# Mutating a nanobody against a PepSY-like protein

Our target is a putative beta-lactamase-inhibitor-like PepSY-like domain-containing protein from Flavobacteriaceae.

Target sequence: MKNKKLATVALTVLGAFTVFAQDINPNDVPVNLKQNFKQNYPQASDIEWEMNGQAYKVEFDANRQEYEIWYATDGNITKTEQEMTEADLPQTIKTVIADNYLGYKVDSVEKTIENGDITYKVELEKGWNDEKEVVFDENGKVLSEIID

Starting nanobody, numbered sequentially along the chain: QVQLQESGGGLVMTGGSLRLSCAVSGRTSDAGAVAWFRQAPGKEREFVSGMDLLTGATYSADSVKDRFTISRDKTKNTVYLQMNSLKPEDTAVYYCAAQSWTKNGPLQDEENLDYWGQGTQVTVSS

Backbone model:
Amino acid sequence: MKNKKLATVALTVLGAFTVFAQDINPNDVPVNLKQNFKQNYPQASDIEWEMNGQAYKVEFDANRQEYEIWYATDGNITKTEQEMTEADLPQTIKTVIADNYLGYKVDSVEKTIENGDITYKVELEKGWNDEKEVVFDENGKVLSEIID
Amino acid sequence: QVQLQESGGGLVMTGGSLRLSCAVSGRTSDAGAVAWFRQAPGKEREFVSGMDLLTGATYSADSVKDRFTISRDKTKNTVYLQMNSLKPEDTAVYYCAAQSWTKNGPLQDEENLDYWGQGTQVTVSS
């Protein structure tokens, strides 16, 4: 599901600005970045490169899962996002969901690694209209909760 | 800080099998990839097999790709090297190494591996 690729919402609260990523021609991506990506992910498909300021993002599919990698200008990785399943969640998070979100089903999971920190964004559904988006750290602490 | 601990080495007859384990501990999210290297006496250390931990993509040296398989158990933070059809030329100290999650370079070059285990001896006898 690639809805999150389009979910960069410009939110202008108290002067905060979101820079929108722009798809770019693969020829405009630095050569070393493309070469390292192809060497590391030879089975990647549906590859889309985007530029955001002086940084680059690649979105791709591998092993029937969706991935995003952010690169700094020096070519190092600053952030990754991976769609995953409930089965891939840490047991501590599964326990928190079972204990504190009775009757909810996990609809989707997104793991983010940024600045060495891991977070899991979990979309929960109960019935037809009860949806929550909960962000956990790797130890099961709730960092945020949004009721849809 | 990532710590790596190899186990599973030992003596095996030609044609036999061994499974090496690399337990990853410490701040395990700092490891973006794991690779196995080996060093036979008097030789340079060489790449054997590696895995990118983001996608699970795997890579093996041509000399072993039909006989060795790298895999992982995410719940145990452990990477395995299954070695089948072992030959005397596979005799070496086997090292587990990890690349920082921020690094964007090939696993085959040992300069790109930031963390190293102590090694485990594999000896293949006739």
């Amino acid at each position: 599901m690639k809805n999150k690729k389009l979910a960069t919402v410009a939110l202008t609260v108290l002067g905060a600005f979101t820079v929108f990523a722009q798809d770019i021609n693969p020829n405009d991506v630095p050569v070393n970045l493309k070469q390292n990506f192809k060497q590391n992910y030879p089975q990647a498909s549906d590859i889309e490169w985007e530029m955001n300021g002086q940084a680059y993002k690649v979105e791709f599919d591998a092993n029937r899962q969706e991935y995003e990698i952010w690169y700094a200008t020096d070519g190092n990785i600053t952030k990754t996002e991976q769609e995953m399943t409930e089965a891939d969640l840490p047991q501590t998070i599964k326990t928190v969901i079972a204990d504190n979100y009775l009757g909810y089903k996990v609809d989707s999971v997104e793991k983010t690694i940024e600045n060495g920190d891991i977070t899991y964004k979990v979309e929960l559904e109960k019935g037809w209209n009860d949806e929550k988006e909960v962000v956990f750290d790797e130890n099961g602490k709730v960092l945020s909760e949004i009721i849809d | 800080q990532v710590q790596l601990q190899e186990s599973g080495g030992g003596l095996v007859m030609t044609g036999g099998s061994l499974r090496l384990s690399c337990a990853v501990s410490g701040r395990t999210s700092d490891a973006g990839a794991v690779a196995w290297f080996r060093q036979a006496p008097g030789k340079e250390r060489e790449f054997v097999s590696g895995m990118d931990l983001l996608t699970g993509a795997t890579y093996s040296a041509d000399s072993v790709k039909d006989r060795f398989t790298i895999s992982r158990d995410k719940t145990k933070n452990t990477v395995y090297l299954q070695m089948n059809s072992l030959k005397p030329e596979d005799t070496a100290v086997y090292y587990c190494a990890a690349q920082s999650w921020t690094k964007n370079g090939p696993l085959q070059d040992e300069e790109n591996l930031d963390y190293w285990g102590q090694g485990t001896q594999v000896t293949v006898s006739s």

Every structure and binding effect here is predicted by computation, and none is measured at the bench.

Design 1. We begin in the nanobody's CDR3 with p.Asn104Glu. Asn104 lies against target Asn36 and Tyr71 and hydrogen-bonds to target Asn36, Asn40 and Gly75. What happens to predicted binding is that it goes down sharply. The mutant finds no reliable placement on the target, so we have no new contacts to read. Perhaps the loop, as it stands, cannot accommodate a longer, charged side chain.

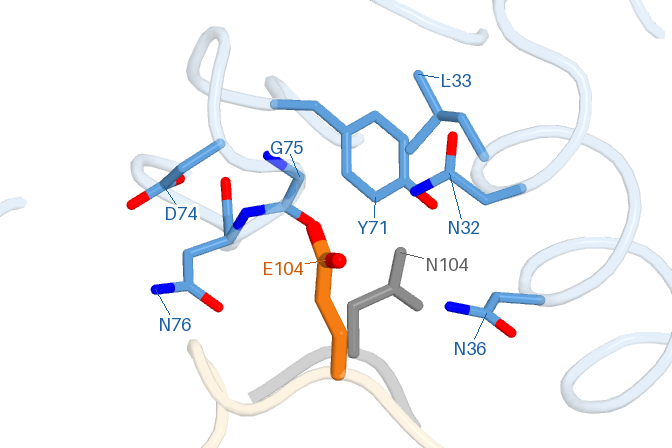
Here p.Asn104Glu is overlaid on the earlier pose near target Asn36, Tyr71 and Gly75, with the old side chain gray, the new one orange and target residues blue. In every panel, a dashed line is a polar contact in that particular model; some don't hold up in repeat predictions, and the text doesn't count them.

Design 2. Back on the starting sequence, we combine p.Asp52Ile, p.Gln99Met and p.Asn104Glu. Asp52, in CDR2, rests on and hydrogen-bonds to target Tyr41, while Gln99, in CDR3, has no lasting contact. The triple mutant is expected to bind far less avidly than the start. Again the docking is uncertain, and all we can say is that these two companions do not rescue Glu104.

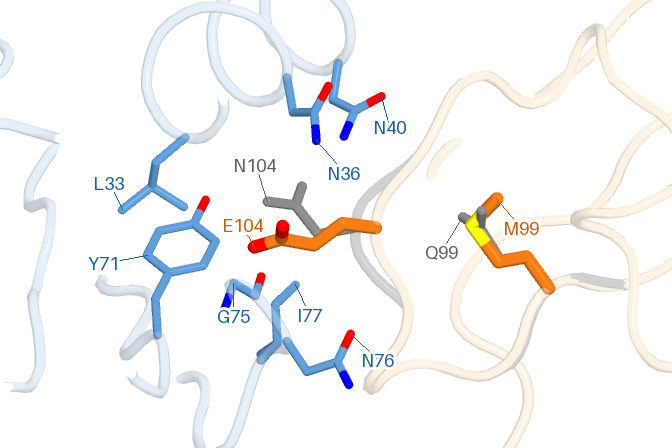
The mutations p.Asn104Glu and p.Gln99Met are overlaid on the earlier pose, with target Asn36, Asn40 and Tyr71.

Design 3. Next come p.Arg27His and p.Ser29Arg in CDR1, with p.Thr102Leu in CDR3. Arg27 and Ser29 both hydrogen-bond to the backbone of target Gly116, Arg27 forms a salt bridge with target Asp117, and Thr102 pairs backbone to backbone with target Ile77. Where these mutations are made, computed affinity falls steeply. No dependable complex emerges. Losing the salt bridge and crowding the target's loop are plausible causes, but we cannot separate the three mutations.

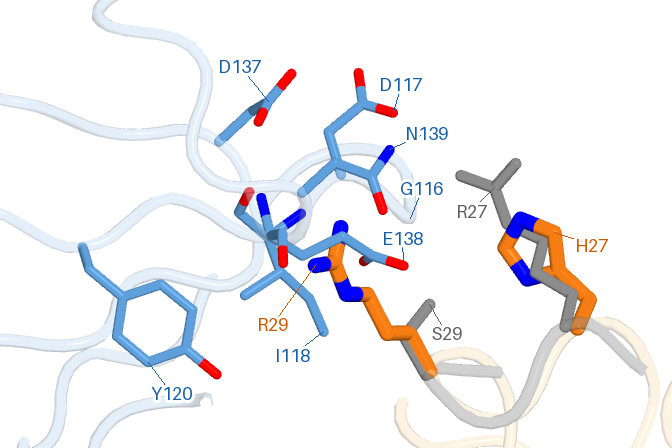
We see p.Ser29Arg and p.Arg27His superimposed on the earlier pose beside target Gly116, Asp117 and Ile118.

Design 4. Now take p.Leu54His, p.Thr55Arg and p.Gly105Ile. In CDR2, Leu54 sits on target Tyr67, Ile69 and Thr80, and Thr55 nestles among target Tyr41, Phe60, Ala62 and Tyr67. Gly105, in CDR3, only grazes target Asn36 and Asn40. What happens to modelled binding is that it drops a long way, leaving no trustworthy pose. This largely hydrophobic patch may reject bulky polar side chains, although Ile105 could also contribute.

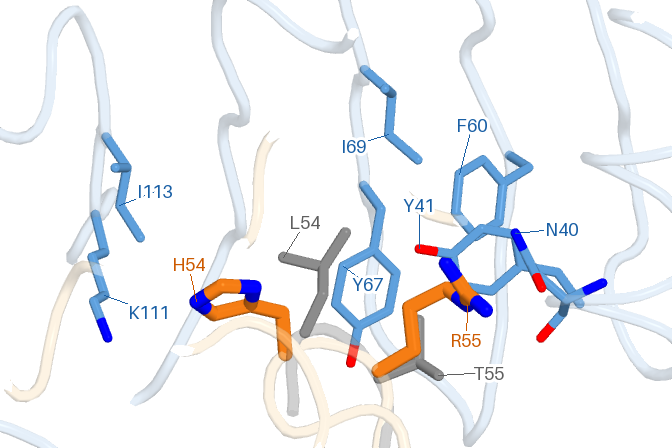
The earlier pose carries p.Thr55Arg and p.Leu54His, shown with target Tyr41, Phe60, Tyr67 and Ile69.

Design 5. Here p.Gly105Leu alone gives a side chain to that glycine at the edge of the target's helix. The mutant is predicted to bind about as well as the start, which remains the best design so far. Leu105 still just brushes target Asn36 and Asn40. Its neighbor Asn104 trades hydrogen bonds to target Asn40 and Gly75 for one to Tyr71 and contact with Ile77, and the nanobody's Arg27 loses its salt bridge. The gains and losses may simply cancel.

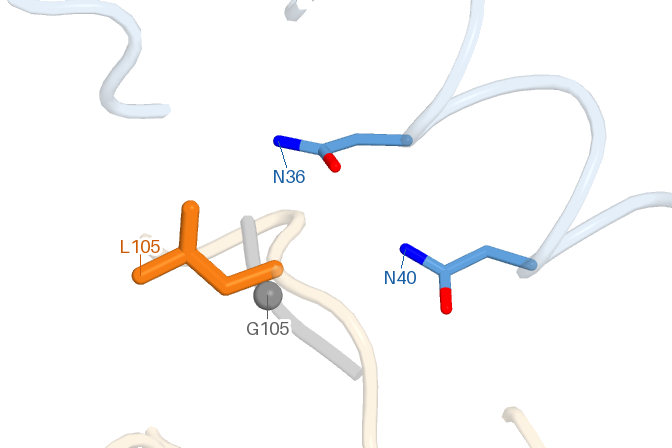
The mutation p.Gly105Leu appears beside target Asn36 and Asn40.

Design 6. With p.Thr55Glu we change only the threonine among the target's aromatic rings, whose backbone also hydrogen-bonds to target Asn63. Where this mutation is made, predicted affinity plunges, and the nanobody has no clear docking position. A compact, neutral residue probably fits where a long, charged one is costly to bury. That reading also fits Arg55 in design 4.

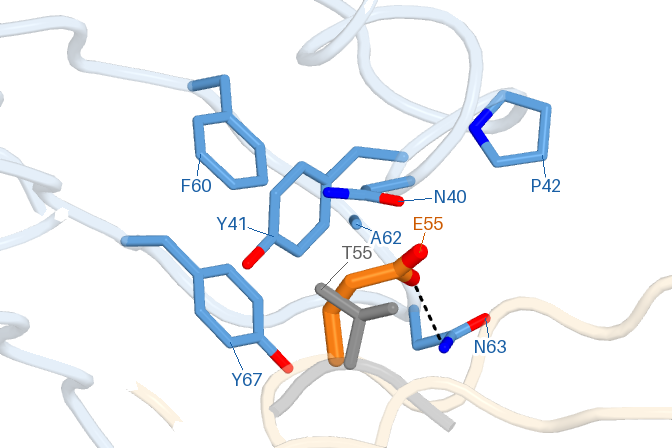
Here p.Thr55Glu is laid over the earlier pose among target Tyr41, Phe60, Ala62 and Tyr67.

Design 7. We turn to p.Arg27Leu, p.Tyr59Trp and p.Asn104Ser. We have met the Arg27 salt bridge and the Asn104 network. Tyr59, in CDR2, lies on target Asn40 and Pro42 and hydrogen-bonds to the Asn40 backbone. What happens to computed binding is that it goes down. Leu27 makes no stable contact, and Trp59 keeps only the packing on target Asn40. Ser104 bonds to target Asn36 and Gly75 but loses Asn40 and Tyr71. The nanobody's Pro106 gains contact with target Gln39, apparently too little to offset these scattered losses.

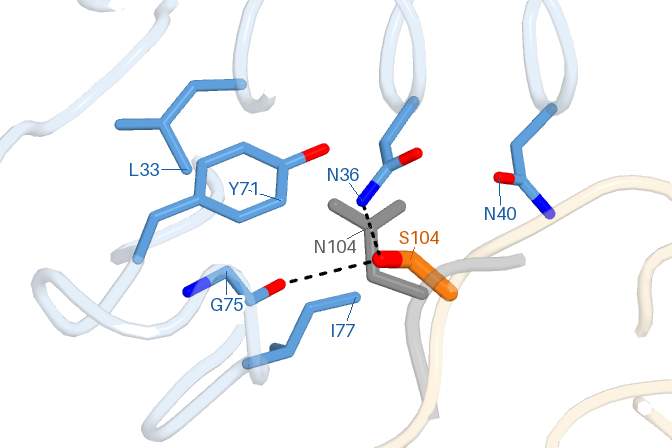
The mutation p.Asn104Ser is shown with target Asn36, Asn40, Tyr71 and Gly75.

Design 8. This time p.Tyr59His, p.Thr102Ser and p.Asn104Leu alter the two residues touching target Asn40 and the one paired with target Ile77. The mutant is expected to bind less avidly than the start. His59 loses steady contact, while Ser102 keeps the backbone bond, which needs no particular side chain. Leu104 packs against target Leu33, Asn36, Tyr71 and Gly75 but makes no hydrogen bonds. Packing alone may be insufficient there, though the other mutations cloud that inference.

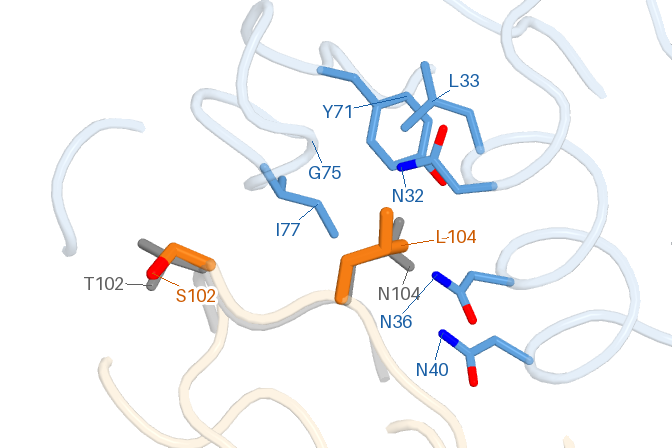
We see p.Asn104Leu and p.Thr102Ser with target Leu33, Asn36, Tyr71 and Ile77.

Design 9. Now we combine p.Asp52Ile, p.Asn104Glu and p.Gly105Leu, replacing the aspartate on target Tyr41 and two CDR3 residues facing target Asn36 and Asn40. Where these mutations are made, predicted affinity climbs steeply, and all three carry forward as the best design so far. Ile52 lies against target Asn40 and Tyr41. Glu104 packs on target Asn36, Asn40 and Tyr71 and hydrogen-bonds to Asn36, Tyr71 and the Phe37 backbone. Leu105 hardly touches the target, while Pro106 meets target Gln39. Remember that Glu104 alone scores no such gain, nor does Leu105. The mutations appear to cooperate, perhaps because replacing the flexible glycine helps position the glutamate, but we cannot credit any one of them.

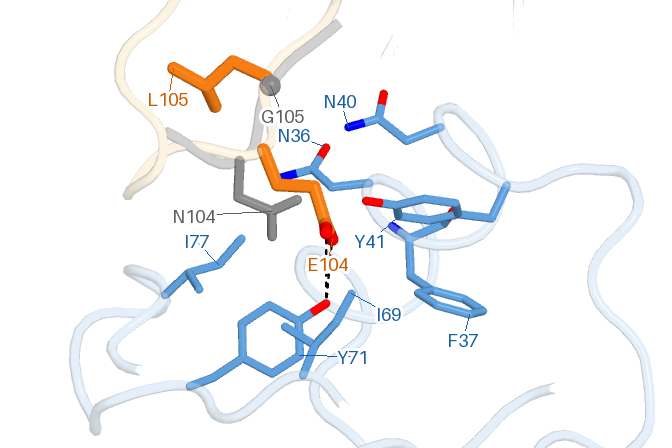
The mutations p.Asn104Glu and p.Gly105Leu appear with target Asn36, Phe37, Asn40 and Tyr71.

Design 10. On this new background we make p.Tyr59Gln. The tyrosine now hydrogen-bonds to the backbone of target Gln39 and Asn40 and rests on Asn40 and Pro42. What happens to predicted binding is that it goes up, so we keep Gln59. Yet it only skims target Gln39 and Asn40, and Glu104 stops packing on Asn40. The contacts do not explain this gain.

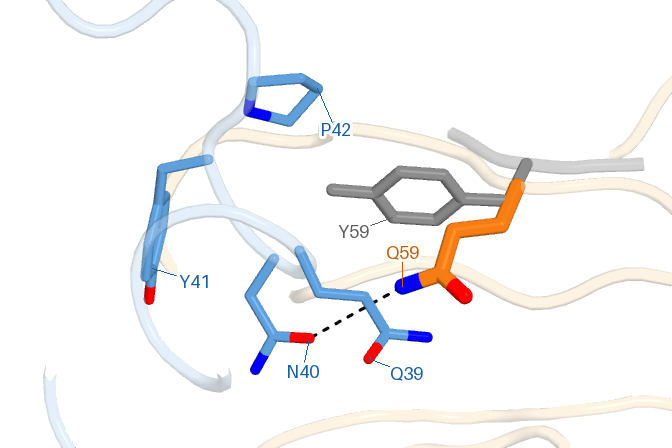
Here p.Tyr59Gln is shown beside target Gln39, Asn40 and Pro42.

Design 11. Next is p.Pro106His, at a CDR3 proline in light contact with target Asn36 and Gln39. The mutant is expected to bind far less avidly than the best design so far. His106 merely grazes target Asn36. Leu105 gains backbone bonds to target Asn36 and Asn40, but Glu104 loses its backbone bond to Asn36 and its hold on Phe37. Proline's rigid ring probably shapes the loop that presents the glutamate.

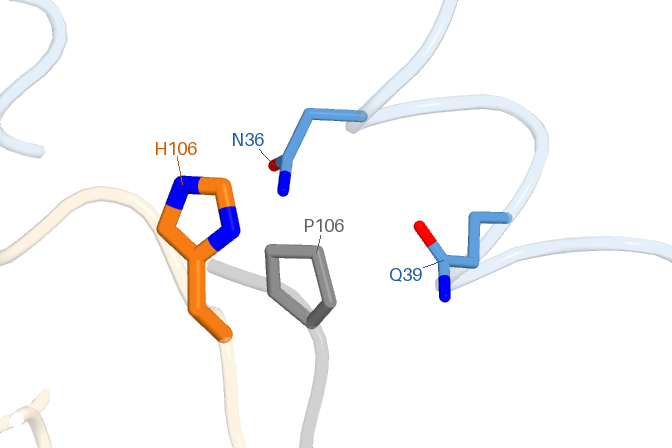
The mutation p.Pro106His appears with target Asn36 and Gln39.

Design 12. One step along CDR3, p.Leu107Tyr replaces a residue with no persistent target contact. Where this mutation is made, computed affinity climbs, and Tyr107 joins the best design so far. The tyrosine itself only brushes target Asn40. However, Gln59 now hydrogen-bonds to the backbone of target Gln39, and Glu104 gains packing on target Leu33 and a bond to Asn40, while giving up its bond to Phe37. The benefit may be indirect, with the ring settling its neighbors.

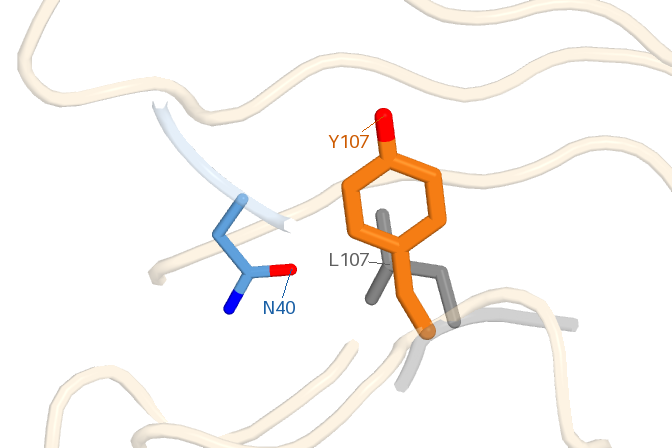
We see p.Leu107Tyr next to target Asn40.

Design 13. Now consider p.Glu104Met. At this point the glutamate packs on target Leu33, Asn36, Phe37 and Tyr71, bonds to Asn36 through its backbone, and hydrogen-bonds to Asn40 and Tyr71. What happens to modelled binding is that it goes down heavily. Met104 keeps the backbone bond and much of the packing, but loses target Phe37 and both side-chain hydrogen bonds. Leu105 also loses a backbone bond to target Asn40. Similar length without a polar tip seems inadequate.

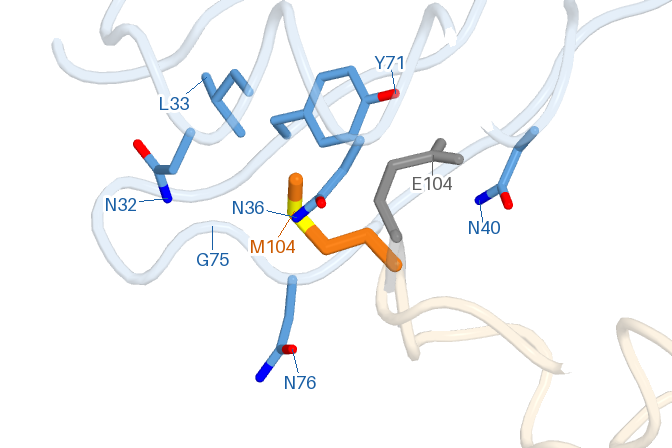
The mutation p.Glu104Met is shown with target Leu33, Asn36, Asn40 and Tyr71.

Design 14. With p.Leu105Tyr we change the residue whose backbone makes that bond to target Asn40. The mutant is predicted to bind less avidly than the best design so far. Tyr105 keeps the same bond, so the contacts offer no explanation. The larger ring may suit the loop's shape less well.

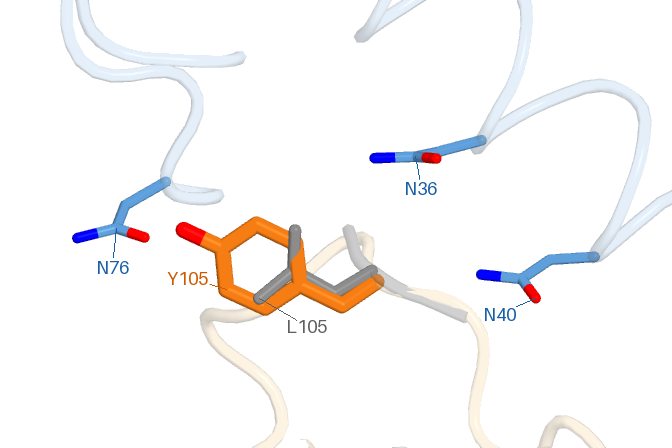
Here p.Leu105Tyr appears with target Asn36, Asn40 and Asn76.

Design 15. We combine p.Asp30Ser with two reversions, p.Gln59Tyr and p.Glu104Asn. Asp30, in CDR1, grazes target Gly116, Gln59 bonds to target Gln39, and Glu104 bridges target Asn40 and Tyr71. Where these mutations are made, predicted affinity slips. Neither Ser30 nor Tyr59 holds a contact. Asn104 keeps its backbone bond to target Asn36 and packs on Tyr71 and Ile77, but the bridge is gone, as is the Leu105 bond to target Asn40. These losses probably matter, though no single mutation is isolated.

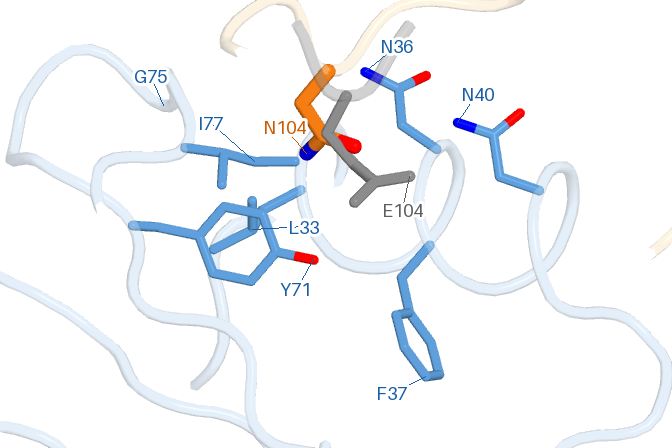
We see p.Glu104Asn with target Asn36, Asn40, Tyr71 and Ile77.

Design 16. The mutation p.Glu104Asp keeps the charge but shortens the side chain that lies on target Leu33, Asn36, Phe37 and Tyr71. What happens to computed binding is that it goes down. Asp104 retains the hydrogen bonds to target Asn36, Asn40 and Tyr71 and picks up Ile77, but no longer packs on Leu33, Asn36 or Phe37. Taken with the methionine, this suggests that the site rewards both glutamate's reach and its carboxylate.

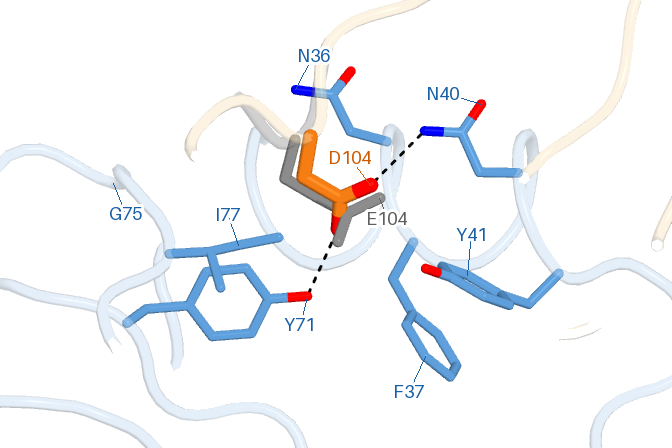
The mutation p.Glu104Asp is shown among target Asn36, Phe37, Asn40 and Tyr71.

The overall best is therefore design 12, carrying p.Asp52Ile, p.Tyr59Gln, p.Asn104Glu, p.Gly105Leu and p.Leu107Tyr. It is predicted to bind far better than the start, and its interface is modelled with confidence.

Final sequence: QVQLQESGGGLVMTGGSLRLSCAVSGRTSDAGAVAWFRQAPGKEREFVSGMILLTGATQSADSVKDRFTISRDKTKNTVYLQMNSLKPEDTAVYYCAAQSWTKELPYQDEENLDYWGQGTQVTVSS

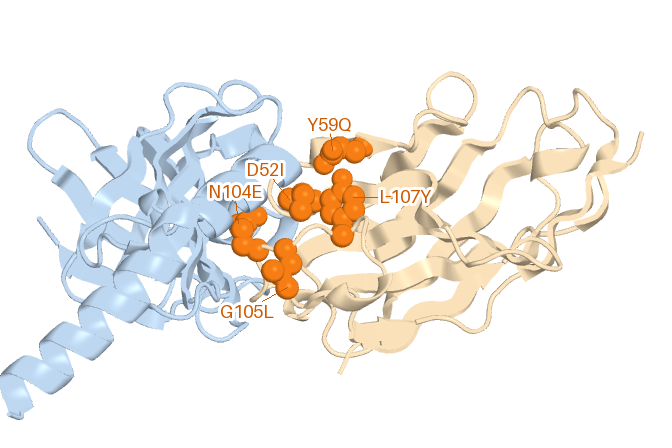
The whole final complex shows the target in pale blue and the nanobody in pale orange, with side chains that differ from the start as orange spheres.

So what does this target want? The predictions favor glutamate at nanobody position 104, long enough to pack on target Leu33 and Phe37 and polar enough to bond to target Asn40 and Tyr71. That preference depends on context, appearing only alongside Ile52 and Leu105. Around it, the predictions favor Pro106, Tyr107 and Gln59, even though their own contacts are modest.

On the target's aromatic patch, the favored design places hydrophobic Ile52 and Leu54 and compact, neutral Thr55. It also retains the Thr102 backbone bond to target Ile77, the Arg27 salt bridge to target Asp117 and the Ser29 bond to target Gly116, all tested only in combinations. Its large Trp101, lying across target Ile77, Thr78 and Ile113 to Gly116, is never varied.

The predictions argue against a long, charged side chain at nanobody position 55, a shorter or nonpolar replacement for Glu104, tyrosine at 105 and histidine in place of Pro106.